# Fitting a minibinder to a bacterial nucleotidyltransferase domain

An exposed β-strand edge beside a helix poses a double chemical problem. The strand offers backbone groups that need precisely aligned hydrogen-bond partners, while the surrounding surface mixes hydrophobic side chains with charges that are costly to bury unpaired. The target here, a bacterial nucleotidyltransferase domain-containing protein, presents such a site.

Target sequence: MGDDVVIVRKDAAHTLDELARLAAPSLEQAGALRAVAFGSWARGEADGYSDLDLAVVLPTDLPMLERGSLLRNLVESLPVAVDLLVYTPEEFDRGMQRGYGVFEALVREGVTIYQRRSD

Starting binder: MREVYRNGRRRAVLERLPGSPDPANPIYFVSLDLGDLDPLERFRDKSFRSLDEARRWIFEQLR

The two are predicted to dock like this:
């Protein structure tokens, strides 16, 4: 009697490095300045069911609810589900300075997977 | 296809992404606004491979 839970594991089929390479053309096309992975992929704990947690920094005047539309090609180019946070540079800098909530994870474990060249 | 969900100040927009090269394997994209939270934490965009999973997630977020 009682419920048994069987955890079905699936090893990740990709590496964060591979996901970064797949994401880069779409991030560049969208005008992103930086993309930072966090969560299980950043900690090296991802499995075959893990979403990619990704903070994308890009300049935009769009309201926050509409910003995901800028990254539809990115979502379509990746072989894993994506959980996106989209910030302007000013918002990202403020969040990183405060370090609350999701920014606590970004400060502690964030791995930059895309950085626009500065020239 | 486009679905809009609301509960108070919380809302979500669910879309099937156009232009997928394989229509048998669509991507469902959710834009979420948790309007009662801090602005830097209110908004999230998330993709799903299953419509039922997307709808269940929205229900949990808008509760």
């Amino acid at each position: 009697m009682g419920d048994d839970v069987v955890i079905v594991r699936k090893d990740a089929a990709h590496t964060l490095d591979e996901l970064a390479r797949l994401a880069a053309p779409s991030l560049e096309q969208a005008g992103a300045l930086r993309a930072v992975a966090f969560g299980s992929w950043a900690r090296g704990e991802a499995d075959g069911y893990s979403d990619l947690d990704l903070a994308v920094v890009l300049p935009t005047d769009l309201p926050m609810l509409e910003r995901g539309s800028l990254l539809r090609n990115l979502v379509e180019s990746l072989p894993v589900a994506v959980d996106l946070l989209v910030y302007t540079p000013e918002e990202f800098d403020r969040g990183m300075q405060r370090g609350y909530g999701v920014f606590e994870a970004l400060v502690r474990e964030g791995v930059t997977i895309y950085q626009r060249r500065s020239d | 296809m486009r679905e809009v969900y609301r509960n108070g100040r919380r809302r979500a927009v669910l879309e099937r992404l156009p232009g997928s090269p394989d229509p048998a394997n669509p991507i469902y994209f959710v834009s979420l606004d948790l309007g009662d939270l801090d602005p830097l934490e209110r908004f999230r965009d998330k993709s799903f491979r299953s419509l039922d999973e997307a709808r269940r997630w929205i229900f949990e977020q808008l509760r």

Every verdict on binding comes from a predicted score for the interface, and the structures too are computed rather than measured.

At the start, the binder's fourth strand pairs with the target's backbone at Val82 and Leu84. Its second and third strands cover the target's helical surface from Leu65 to Glu76, and a loop reaches target Tyr87 and Phe103. Each round modifies the current lead, the best design so far.

## 1. Leu40→Arg/Phe43→Trp

This pair is predicted to impair binding severely. In the current lead, loop residue Leu40 rests against target Tyr87, Glu91 and Phe103, while Phe43, on the fourth strand, covers target Met64 and Leu65. The variant cannot be placed reliably, so its contacts are unknown. Either added charge or added bulk could be responsible.

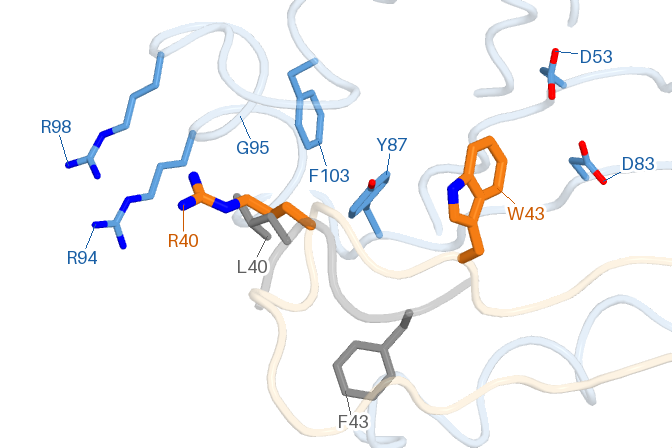
Leu40→Arg/Phe43→Trp, with old side chains in gray, new ones in orange, and target residues including Tyr87 and Phe103 in blue. The close-ups each come from a single predicted structure, whose polar contacts are dashed; the discussion ignores those that don't recur across predictions.

## 2. Leu17→Phe/Phe43→Tyr

The predicted effect of these substitutions is negative. On the second strand, Leu17 spans target Arg72, Val75 and Glu76, whereas phenylalanine reaches only Arg72, perhaps because a rigid ring follows the helix poorly. Tyr43 keeps its predecessor's partners, but binder Lys46 loses its salt bridge to target Asp83. Neither change can be blamed alone.

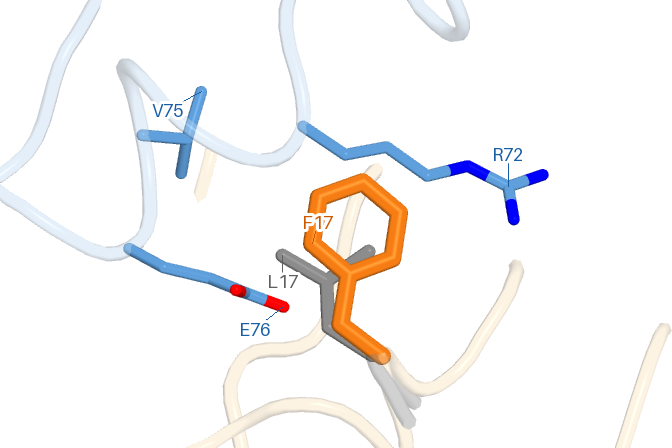
Leu17→Phe beside target Arg72, Val75 and Glu76.

## 3. Arg11→Tyr/Arg44→Ile

Together these leave predicted binding about the same. Second-strand position 11 lies against target Leu65 with either side chain. On the fourth strand, Ile44 gives up arginine's salt bridge to target Asp83 and merely grazes Leu84 and Leu85, suggesting that this ion pair is dispensable. The starting design remains the current lead.

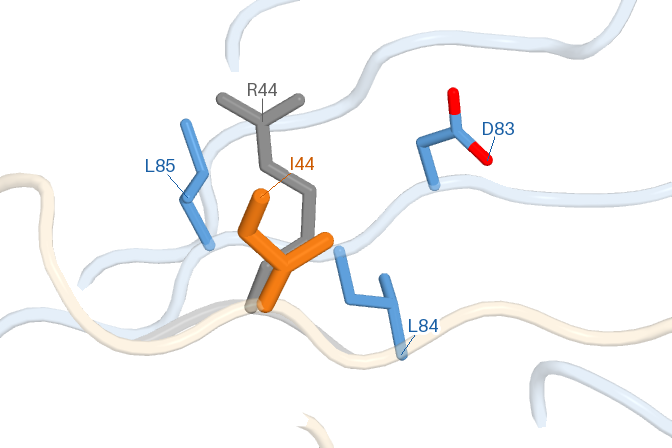
Arg44→Ile near target Asp83, Leu84 and Leu85.

## 4. Gly19→Asn/Asp45→Trp

This combination brings a predicted gain and becomes the current lead. Asp45, on the fourth strand, contacts target Gly68 and Leu84. Tryptophan keeps both, including the backbone pairing with Leu84, and extends to Met64, Leu65, Arg67 and Val86. An indole plausibly suits this largely nonpolar space better than a carboxylate, which is costly to strip of water. Loop residue Asn19 adds a backbone hydrogen bond to target Glu76 and may share the credit.

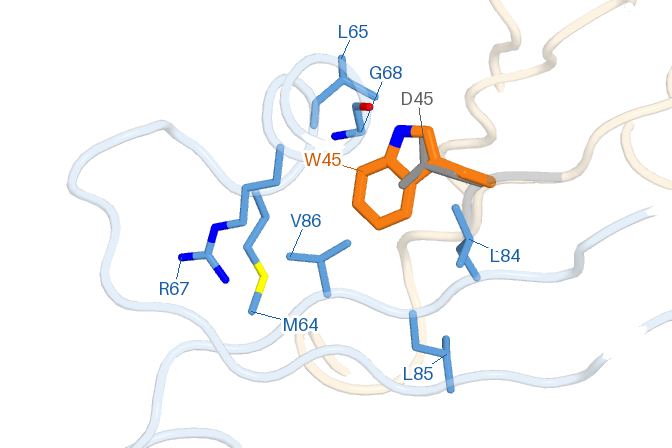
Asp45→Trp among target Met64, Leu65, Arg67, Gly68, Leu84 and Val86.

## 5. Arg49→Asn

The substitution is neutral by the score and is not kept. Binder Arg49 reaches from a loop to hydrogen-bond with the backbone of target Leu78, while the shorter asparagine finds no lasting partner. That bond seems to be worth little, possibly because water replaces it easily.

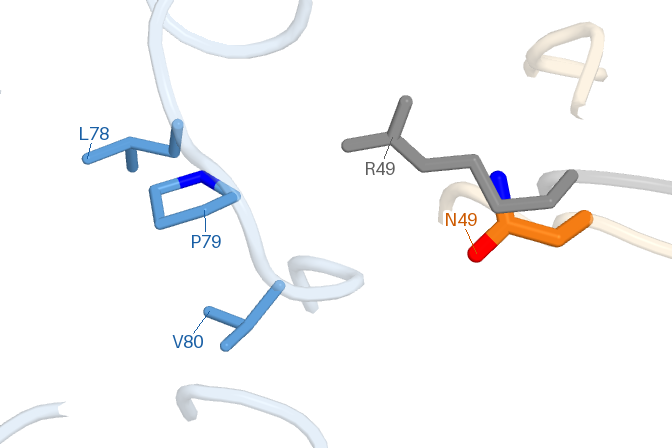
Arg49→Asn alongside target Leu78, Pro79 and Val80.

## 6. Arg11→Val/Leu40→Phe

This variant is inferior by the score. Position 11 only brushes target Leu65, before and after. Phe40 retains leucine's contacts and adds target Arg94, Gly95 and Arg98. Elsewhere, the backbone bond to target Glu76 passes from binder Asn19 to Ser20. The contacts do not clearly explain the loss, and a wider footprint need not mean a better fit.

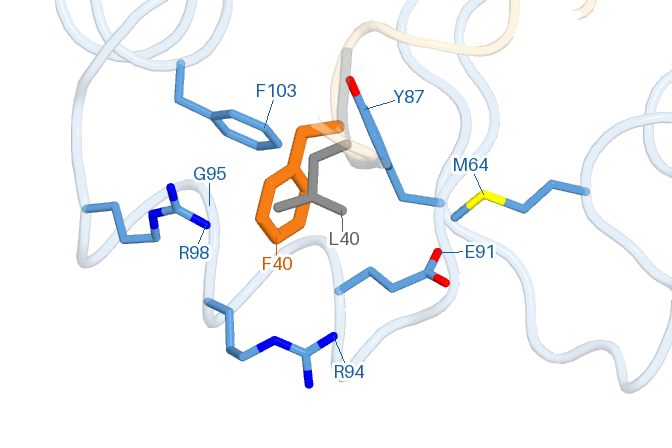
Leu40→Phe with target Tyr87, Glu91, Arg94, Gly95, Arg98 and Phe103.

## 7. Ser31→Thr

Threonine here is predicted to improve binding and is carried forward. Both side chains make only glancing contact with target Leu65, so the interface offers no explanation. Position 31 lies on the third strand, and β-branched threonine favors strand geometry, so it may steady the binder's own sheet.

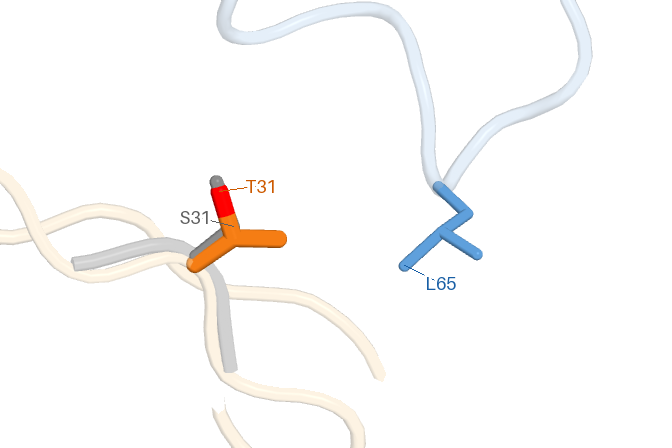
Ser31→Thr next to target Leu65.

## 8. Glu15→Lys/Leu17→Lys

A predicted loss follows from these second-strand substitutions. Glu15's salt bridge with target Arg72 disappears, and Lys17 only skims Arg72, where leucine lies against both it and Glu76. Binder Asn19 also loses its bond to Glu76. Placing positive charges beside an arginine is a likely cause.

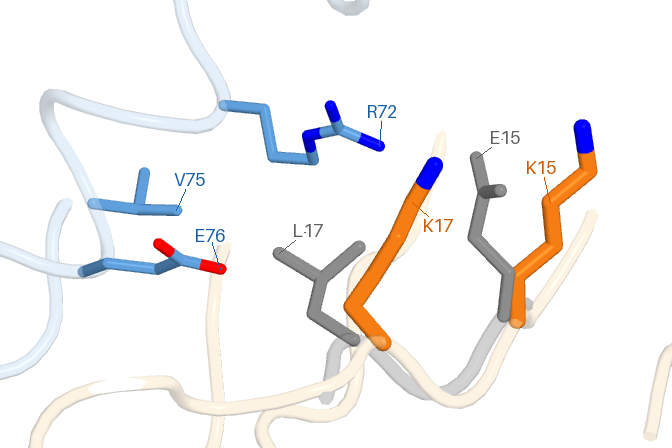
Glu15→Lys/Leu17→Lys facing target Arg72, Val75 and Glu76.

## 9. Glu41→Asp/Phe43→Asp

The predicted effect is strongly negative. Loop residue Asp41 preserves the hydrogen bond to the backbone of target Val102 but loses glutamate's packing against Gly101 and Val102. Asp43 still meets target Met64 and Leu65, now offering them a charge in place of an aromatic ring. That mismatch is a reasonable suspect, although the substitutions are not tested separately.

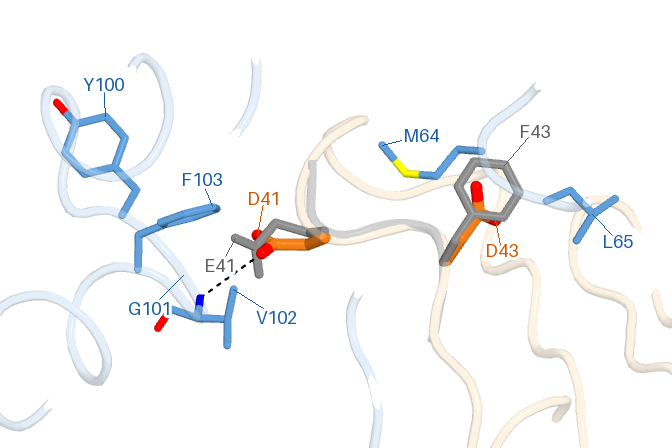
Glu41→Asp/Phe43→Asp with target Met64, Leu65, Gly101 and Val102.

## 10. Phe29→Ile

This single substitution causes a large predicted loss. From the third strand, Phe29 touches target Gly68, Arg72, Val75 and Leu84, bridging helix and strand. Isoleucine hardly reaches Val75, and the binder's Glu15 salt bridge and Asn19 hydrogen bond vanish too. Hydrophobicity alone appears insufficient without the ring's reach and flat shape.

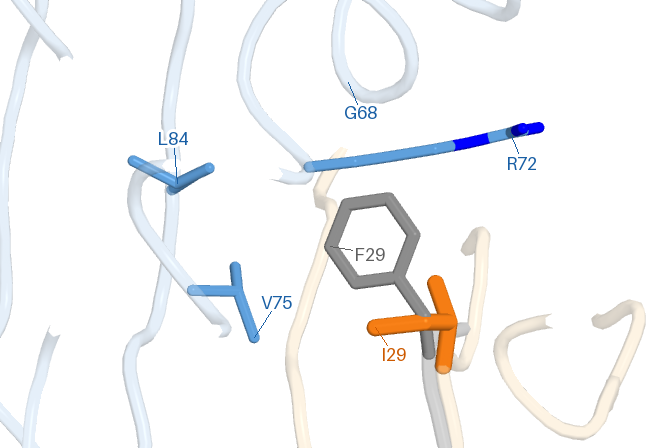
Phe29→Ile opposite target Gly68, Arg72, Val75 and Leu84.

## 11. Trp45→Met/Lys46→Phe

By the score, the resulting design is far inferior. Met45 maintains the backbone pairing and lies along the target strand, but lacks tryptophan's contacts with target Met64 and Arg67. Its neighbor Phe46 still touches target Asp83 but cannot form lysine's salt bridges with target Asp51 and Asp83. Reduced helix coverage and lost charge pairing may both contribute.

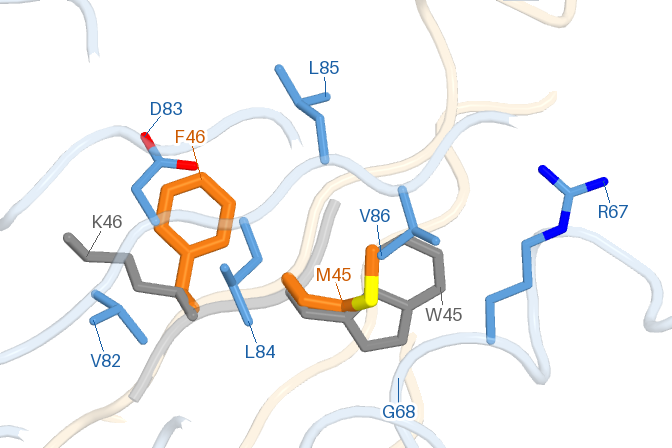
Trp45→Met/Lys46→Phe near target Arg67, Gly68, Asp83, Leu84 and Val86.

## 12. Phe29→Ala

Alanine at this position is predicted to impair binding greatly. Its methyl group sustains none of the ring's contacts. Binder Trp45 picks up target Val75 while losing Met64 and Arg67, which suggests that the ring at 29 also helps to keep the tryptophan seated.

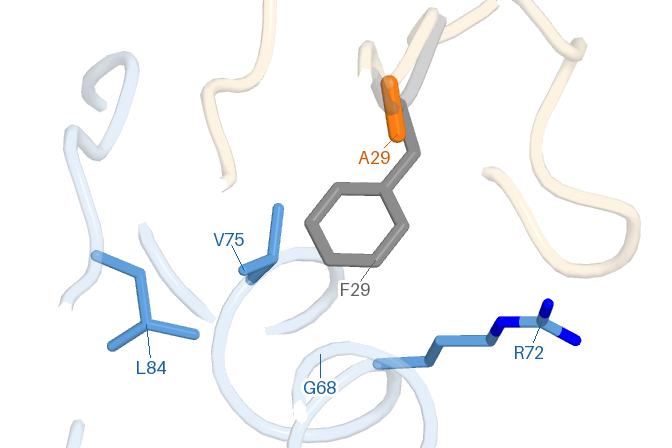
Phe29→Ala with target Gly68, Arg72, Val75 and Leu84.

## 13. Trp45→Asn

The substitution has a negative predicted effect. Asn45 keeps the strand pairing and adds a hydrogen bond to the backbone of target Leu84, but surrenders contact with Met64, Arg67, Gly68 and Val86. The extra polar bond apparently cannot repay the lost packing, which supports a role for tryptophan in round 4.

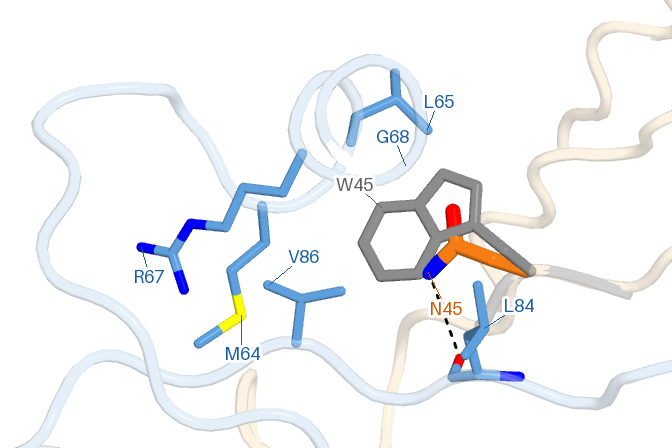
Trp45→Asn amid target Met64, Arg67, Gly68, Leu84 and Val86.

## 14. Phe29→Arg/Lys46→Arg

These arginines produce a large predicted loss. No trustworthy arrangement of the complex emerges, so the fate of Phe29's packing and Lys46's salt bridges is unknown. Position 46 keeps its charge, making the new charge at the largely nonpolar site of 29 the likelier, though unproven, cause.

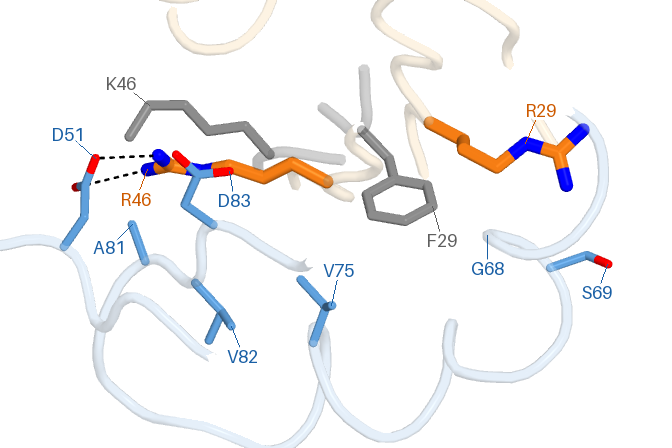
Phe29→Arg/Lys46→Arg with target Asp51, Gly68, Val75 and Asp83.

## 15. Phe29→Tyr/Arg44→Asn

This pair is superior by the score and enters the current lead. Tyr29 no longer touches target Leu84, but keeps a ring against Gly68, Arg72 and Val75 and hydrogen-bonds to the Gly68 backbone. Asn44 replaces a salt bridge to target Asp83 with a hydrogen bond, and binder Lys46 also loses its bridge to that residue. Anchoring the ring through a hydroxyl is an attractive explanation, but Asn44 may contribute as well.

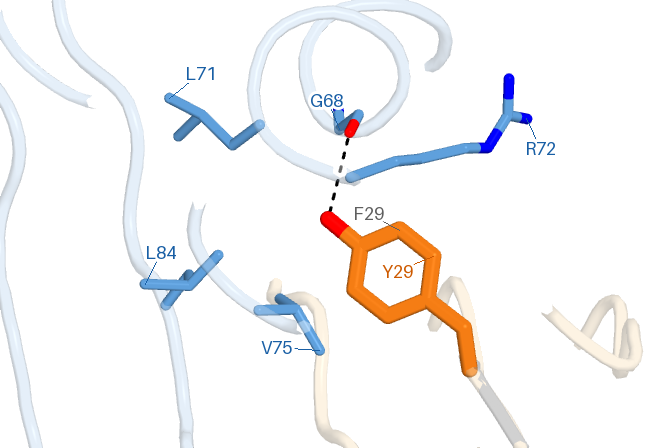
Phe29→Tyr beside target Gly68, Leu71, Arg72, Val75 and Leu84.

## 16. Pro18→Ala

Predicted binding is essentially unchanged, so proline stays. Either residue in this binder loop makes only marginal contact with target Glu76. Nearby, binder Leu17 takes over from Ile27 in touching target Val75. Proline's rigidity seems to matter little here.

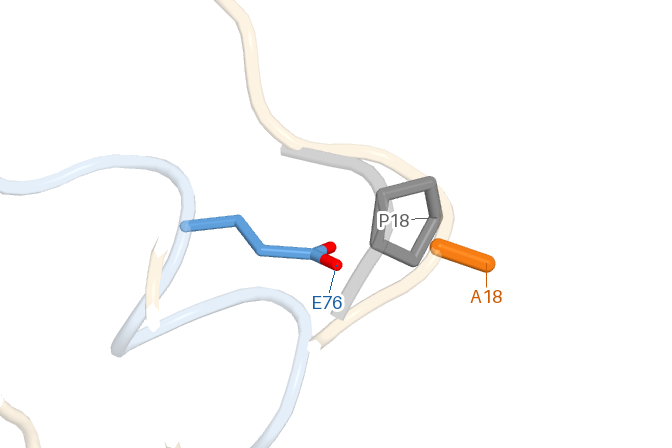
Pro18→Ala near target Glu76.

## 17. Leu40→Phe

On its own, this substitution is predicted to impair binding sharply. Phe40 keeps leucine's backbone bond to target Tyr87 and its packing partners, and adds target Met64. As in round 6, distant binder Asn19 loses its bond to target Glu76. The larger ring may nudge the whole binder out of position, though the contacts hardly account for so large a loss.

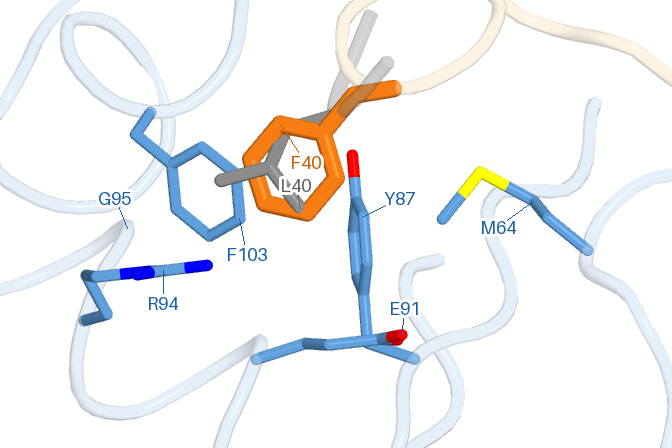
Leu40→Phe among target Met64, Tyr87, Glu91 and Phe103.

## 18. Trp45→Tyr

Exchanging these aromatics yields a predicted loss. Tyr45 preserves the strand pairing and hydrogen-bonds to the backbone of target Met64, but gives up packing against Met64 and Leu65. As with asparagine, a new hydrogen bond appears to be worth less than the indole's broad surface, and tryptophan stays.

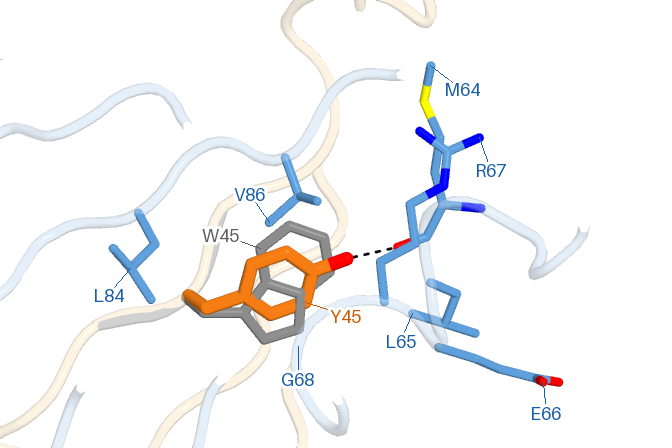
Trp45→Tyr with target Met64, Leu65, Arg67, Gly68, Leu84 and Val86.

## What this target wants from a binder

The best design overall comes from round 15. It carries Gly19→Asn/Phe29→Tyr/Ser31→Thr/Arg44→Asn/Asp45→Trp, is far superior to the start by the score, and has a confidently predicted interface.

Final binder: MREVYRNGRRRAVLERLPNSPDPANPIYYVTLDLGDLDPLERFNWKSFRSLDEARRWIFEQLR

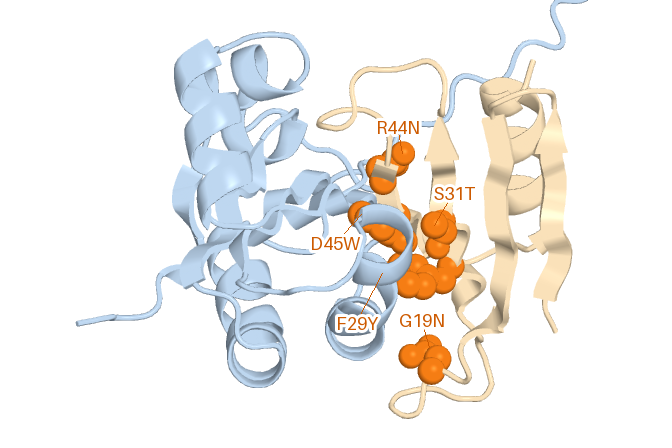
The final complex, with the target in pale blue, the binder in pale orange, and side chains that differ from the start as orange spheres.

The predictions favor a binder that pairs its backbone with target Val82 and Leu84, through positions 47 and 45, and sets aromatic rings against the adjacent helix, where target Gly68 has no side chain to obstruct them. Tryptophan is the preferred residue among those tried at 45. Position 29 calls for tyrosine or phenylalanine, with isoleucine and alanine faring far worse. Threonine is favored at 31, possibly for the sheet's sake.

Around this core, the favored designs keep a compact hydrophobic leucine at 40, phenylalanine at 43 over target Met64 and Leu65, and leucine at 17. Polar partners complete the interface: binder Glu15 for target Arg72, binder Lys46 for target Asp51, and binder Asn19 for target Glu76. Much of this evidence comes from paired substitutions and is less certain. Binder positions 11, 18, 44 and 49 appear more tolerant.

The predictions argue against phenylalanine at 40, charges on the hydrophobic patches, lysines facing target Arg72, and trading the broad packing at 45 for an extra hydrogen bond.